A protein surface that mixes exposed leucines with lysine and arginine poses an awkward chemical problem: a partner must cover the hydrocarbon without stranding the charges away from water. The site considered here, on a protein-tyrosine-phosphatase from Brochothrix, is such a surface, formed mainly by two helical stretches and the N-terminal segment. The partner is a helical minibinder of 83 residues. All structures and binding effects described here are computed, and none is measured.

The target sequence is: MKMKMNLHNPFIKLEGAVNVRDLGNYVTTENRVTKSNRLIRGAALNDITAADKAKIYDELNIRQVIDFRTLAEIAELPNQRIEGVVDTNIAVMSDLGHGASLADIIAEVSKAPTSNAFLMEINRRLVIEETAQAGYRQFMQGLLATPDSATYWHCAAGKDRTGFGAALILKTLAVDNKTILRDYLLSNPGRAEENKRKLAEISASMPLEPAVYQAIKRGLEVNGHYILNALQTIDDNYGSTTDYLHEVIGFSENDINDFKQIYLK

The starting binder is: MKTNAEKLKELYKELKKAIEEGEEDEELLDKLEDSLFTVMNQILYKGDDSEEAQEYLERAFNALTFDDYEDFIEYMEKYFEKV

In the starting model, binder helices 2 and 3 provide most of the interface. The binder's Phe37 and Phe61 lie against the target's Lys178 and Leu181, while its Glu33 and Asp34 form salt bridges with the target's Arg182 and Lys178, respectively. Each mutant is made from, and compared with, the best design so far, called the incumbent.

The L44Y mutant should bind the target more avidly than the starting design, according to the prediction. In helix 2, the binder's Leu44 lies against the target's His225, Leu228, Asn229 and Gln232. Tyrosine keeps the first two, adds Gly224 and makes a backbone hydrogen bond to His225. The binder also shifts, pairing its Glu51 with the target's Arg218, so the gain may reflect the new placement as much as the broader aromatic face. This mutant becomes the incumbent.

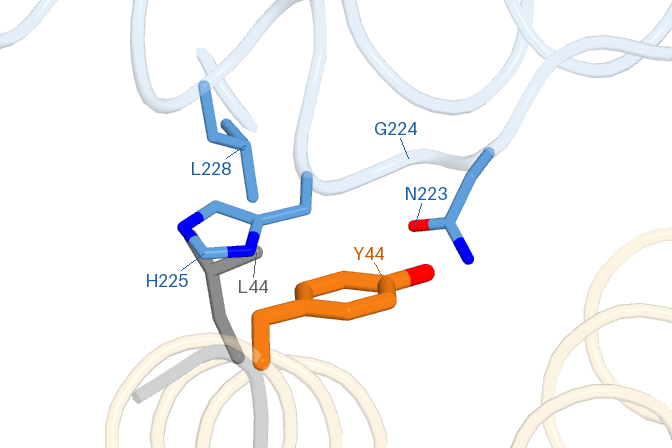
L44Y near the target's Gly224, His225 and Leu228, with the old binder laid onto the new pose; the old side chain is gray, the new one orange and the target's residues blue. Throughout, dashed lines are the polar contacts of just the one model drawn; the description keeps to bonds found in a majority of the models.

Under T65N, the interface with the target is predicted to become weaker. The binder's Thr65, in helix 3, touches and hydrogen-bonds to the target's Arg182, and asparagine does the same from a shifted pose. These contacts do not explain the loss, and threonine stays.

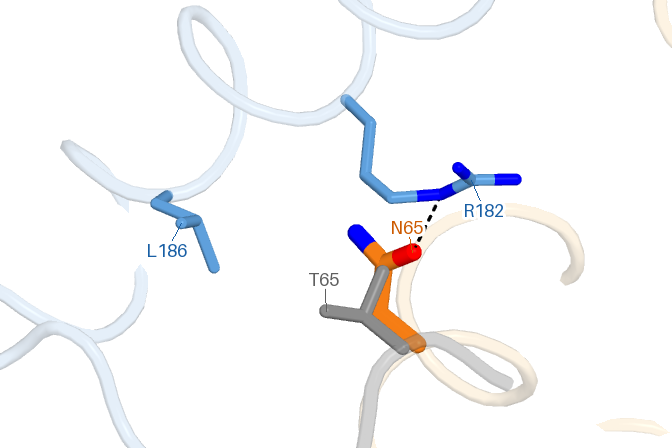
T65N beside the target's Arg182 and Leu186.

The computed affinity conferred by F37K/Y44H/E51P/F61R trails that of the incumbent by a wide margin. The mutant cannot be placed reliably, so only the former contacts can be read. Both binder phenylalanines give way to cations beside the target's Lys178, plausibly trading burial for repulsion. Proline removes the salt bridge to the target's Arg218, and histidine offers a smaller, more polar ring to Leu228. No single substitution can be blamed, and all are discarded.

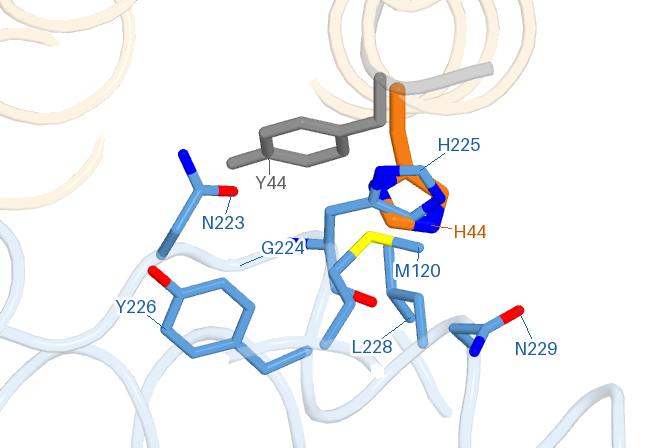
Y44H near the target's Gly224, His225 and Leu228, with the mutant laid onto the earlier design's pose.

Here F37L/Y44W/E58P/T65M is examined. Predicted binding is greatly diminished by it, and again no dependable model of the complex emerges. The binder's Glu58 hydrogen-bonds to the backbone of the target's Gly224; proline cannot do this and may distort helix 3. Methionine likewise forfeits the hydrogen bond to the target's Arg182, while leucine and tryptophan reshape the nonpolar face of helix 2. The incumbent is retained.

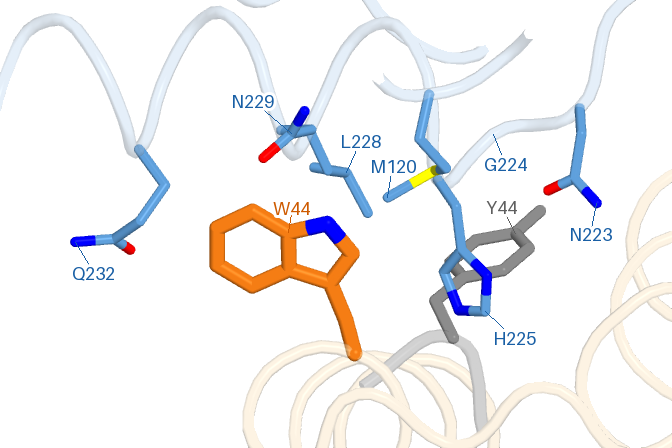
Y44W with the target's Gly224, His225, Leu228 and Gln232.

Y44K/F61Q is predicted to be strongly unfavorable for binding, and its position on the target is uncertain. The binder loses the ring that covers the target's His225 and Leu228, along with the ring that meets Leu181 and the side chains of Lys178 and Arg182. Polar replacements are probably poor covers for this much hydrocarbon, and neither is kept.

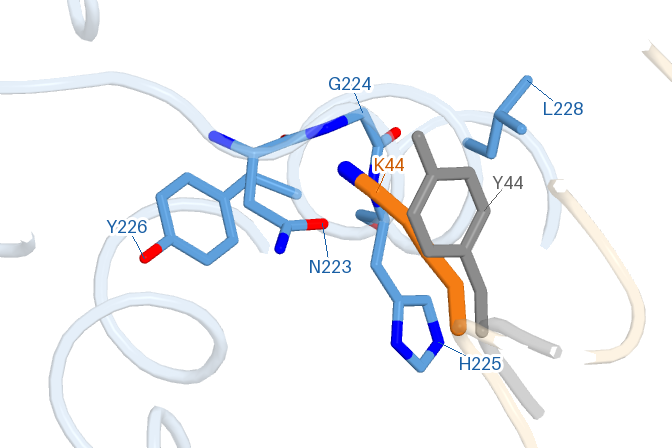
Y44K near the target's His225 and Leu228, with the mutant laid onto the earlier design's pose.

The E33Q/E51L/F61V mutant is expected to bind less avidly than the incumbent. Neutral Gln33 loses the binder's salt bridges to the target's Lys178 and Arg182, and Leu51 exchanges the one to Arg218 for a contact with Thr114. Val61, nonpolar but short, makes no persistent contact. The binder settles into a different pose, perhaps because charge pairing and burial are reduced together, and the mutant is set aside.

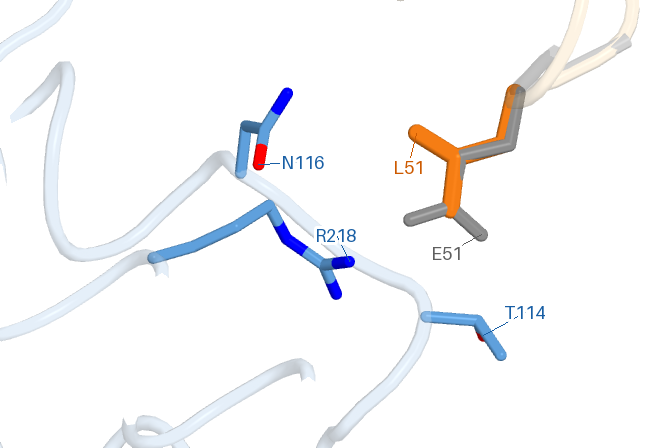
E51L with the target's Thr114, Asn116 and Arg218, the old binder laid onto the new pose.

Under E26D/R59K, the modelled interface becomes stronger. The binder's Glu26 only grazes the target's Lys2, whereas the shorter aspartate rests against Met1. In helix 3, Arg59 brushes the target's Glu221, and lysine holds no lasting contact. Both substitutions conserve charge, and such peripheral differences offer little explanation for the gain. The pair is carried forward.

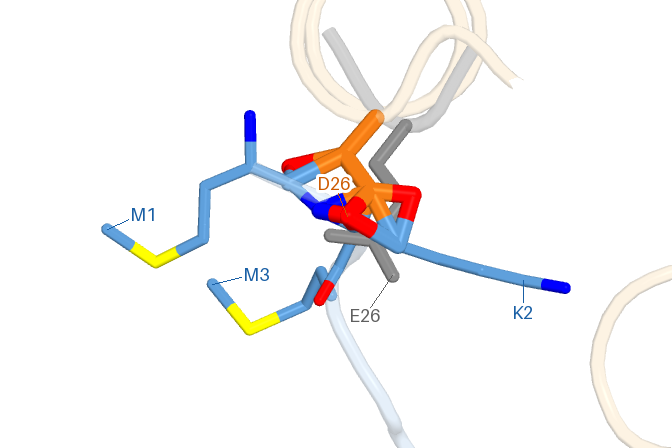
E26D beside the target's Met1, Lys2 and Met3.

The predicted affinity conferred by E58D/E74D roughly equals that of the incumbent. The binder's Asp58 preserves the contact with the target's Leu185 and the hydrogen bond to the Gly224 backbone, and also meets Asn223, suggesting that either acid can serve here. Position 74, in helix 4, engages the target in neither form. The incumbent stands.

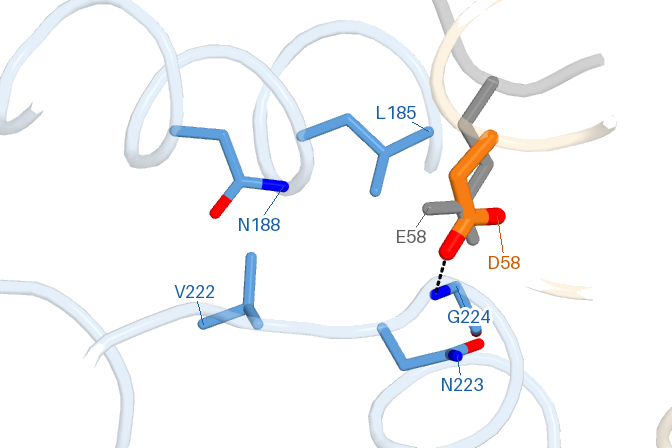
E58D with the target's Leu185, Asn223 and Gly224.

E27T/F61T is examined next. Computed binding is sharply diminished by it, leaving no trustworthy placement of the binder. The binder's Glu27 has no regular target contact to lose, so suspicion falls on replacing Phe61 with a small, polar side chain unlikely to span the target's Lys178, Leu181 and Arg182. An indirect effect of Thr27 cannot be excluded, and both are dropped.

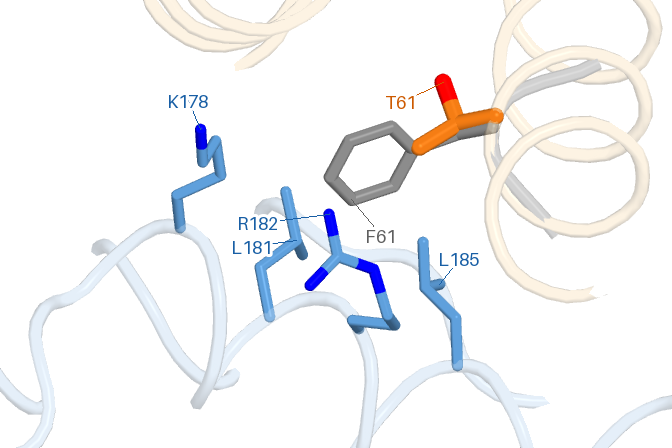
F61T near the target's Lys178, Leu181, Arg182 and Leu185, with the mutant laid onto the earlier design's pose.

N4P/D26K/Q54F/N62Q is favorable for binding in the calculation. In binder helix 3, Phe54 trades a hydrogen bond to the target's Asn223 for contact with Gly224, His225 and Leu228. Gln62, one methylene longer than the loosely engaged asparagine, hydrogen-bonds to the backbone of the target's Leu185. Pro4, like its predecessor, makes no stable contact, and Lys26 lets go of the target's Met1. The pose shifts, and the binder's Tyr44 disengages. The new ring and hydrogen bond are plausible, though not isolated, sources of the gain, and all four substitutions enter the incumbent.

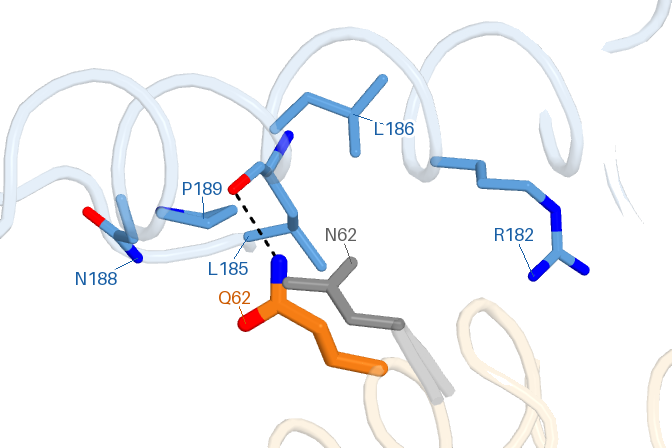
N62Q with the target's Arg182, Leu185, Leu186 and Pro189.

The L29Y/Y44M/E55N mutant should, by prediction, bind more avidly than the incumbent. Methionine at binder position 44 regains the target's His225 and Leu228, perhaps because a flexible chain suits the shifted pose better than a rigid ring. Asn55 turns the glutamate's marginal contact with the target's Asn223 into a hydrogen bond, while position 29 remains unengaged. Elsewhere, the binder's Tyr45 gains a hydrogen bond to the target's Gln232, and Thr65 loses its bond to Arg182. The three substitutions are adopted together.

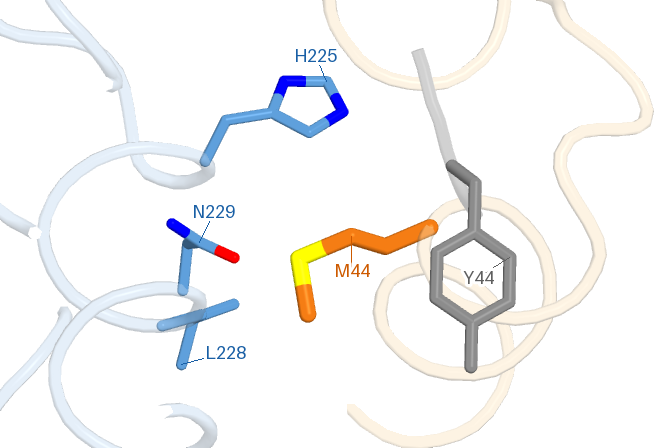
Y44M with the target's His225, Leu228 and Asn229.

Under E24D/F37E/M44I, the interface is expected to become much weaker. The binder's Ile44 keeps the contacts of methionine, and Asp24, in a loop, merely skims the target's Met3. Glu37 still meets the target's Asn177 and Lys178 but loses Leu181 and Leu228, which phenylalanine covers. Uncovering these leucines is the likeliest cause, with the nearby lysine apparently too little compensation for an acid. The mutant is not retained.

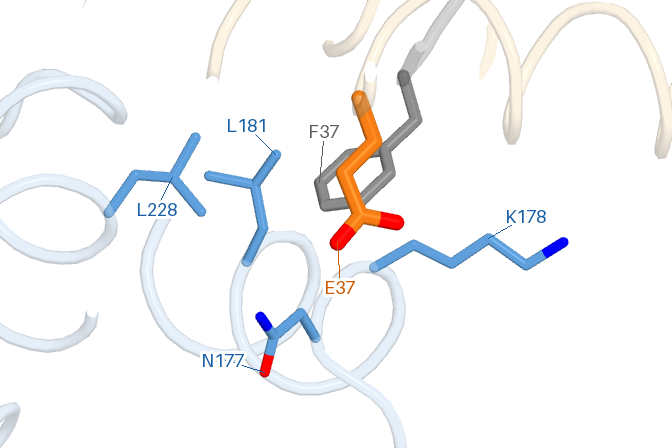
F37E with the target's Asn177, Lys178, Leu181 and Leu228.

The modelled affinity conferred by E33S/M44E/Q62K/L64K falls far below that of the incumbent. The binder's Ser33 gives up salt bridges to the target's Lys4, Lys178 and Arg182. Glu44 leaves the target's Leu228 and hardly reaches His225, and Lys62 loses the hydrogen bond to the Leu185 backbone. Position 64 has no sustained target contact in either form. The pose shifts, and with several kinds of interaction lost at once, the cost cannot be apportioned. None of the substitutions is kept.

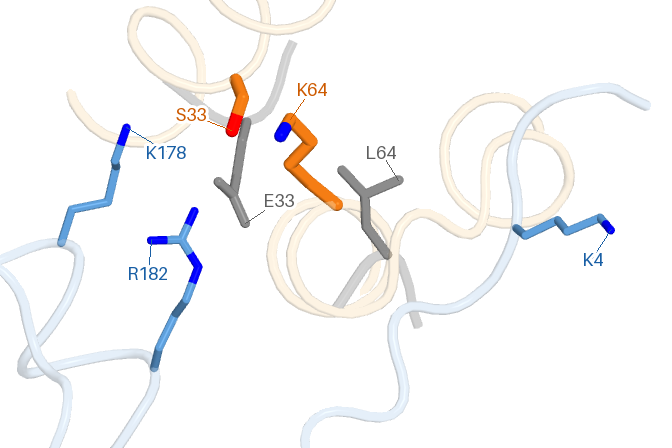
E33S and L64K, shown with the target's Lys4, Lys178 and Arg182.

Here L36V/N41L is examined, and predicted binding is enhanced by it. In helix 2, the binder's Asn41 lies just within reach of the target's Leu228, whereas leucine sits firmly against it, even as Phe54 relinquishes that contact. Position 36 does not engage the target before or after. Matching hydrocarbon with hydrocarbon is the probable benefit, although Val36 may act indirectly. This mutant becomes the incumbent.

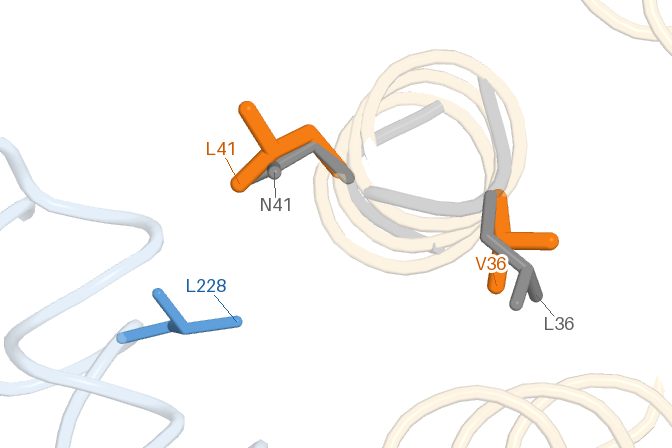
N41L and L36V, shown with the target's Leu228.

F80L is computed to be about neutral for binding. Neither side chain at this position in binder helix 4 makes a lasting target contact, which fits the lack of a clear effect. Phenylalanine stays.

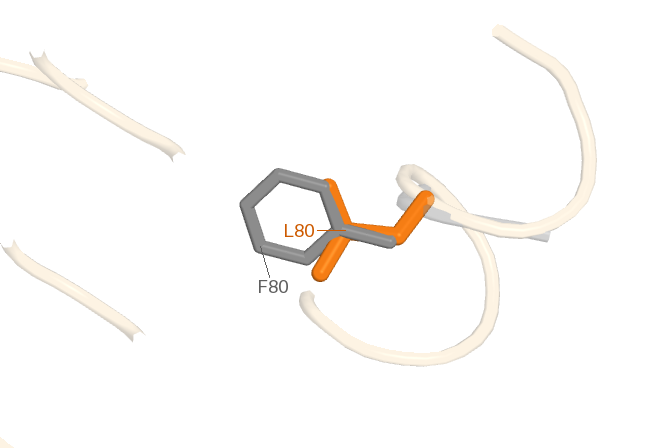
F80L, with no target residue close enough to be drawn.

The best design overall is therefore the incumbent established by L36V/N41L. It carries N4P/E26K/L29Y/L36V/N41L/L44M/Q54F/E55N/R59K/N62Q relative to the start, is predicted to bind far better, and has a confidently modelled interface.

Its sequence is: MKTPAEKLKELYKELKKAIEEGEEDKELYDKLEDSVFTVMLQIMYKGDDSEEAFNYLEKAFQALTFDDYEDFIEYMEKYFEKV

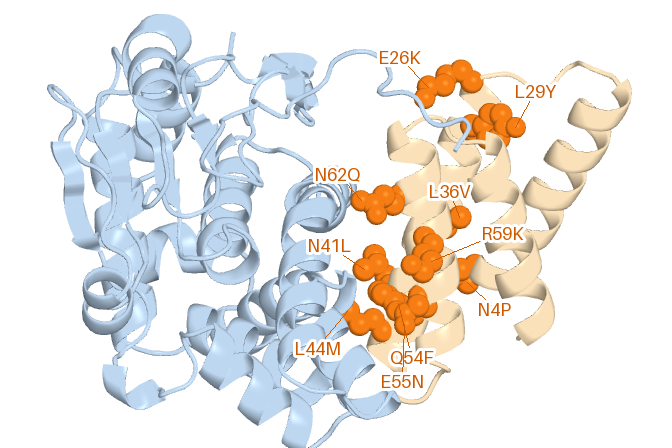
The whole final complex, with the target pale blue, the binder pale orange and the side chains that differ from the start as orange spheres.

The predictions favor a binder that covers the target's leucines with large nonpolar side chains. The binder's Phe37 spans the target's Leu181 and Leu228, and Phe61 covers Leu181, Leu185 and the side chains of Lys178 and Arg182. Every mutant replacing either ring is predicted to bind less well, although each carries other substitutions too. Leu41, Met44 and Phe54 extend this cover around the target's His225 and Leu228, with the preferred shape at position 44 apparently depending on the pose. On the other flank, Phe66 meets the target's Leu186 and Pro189.

Around this core, the models favor acids at binder positions 33 and 34, facing the target's Lys178 and Arg182, and threonine over asparagine at 65. They also favor side chains able to make specific hydrogen bonds: an acid at 58 to the target's Gly224 backbone, Gln62 to the Leu185 backbone, Asn55 to Asn223 and Tyr45 to Gln232. On the evidence of combined substitutions, they disfavor charges at 37, 44 or 61, small or polar residues at 61, loss of the acid at 33, and proline at 51 or 58 in helix 3.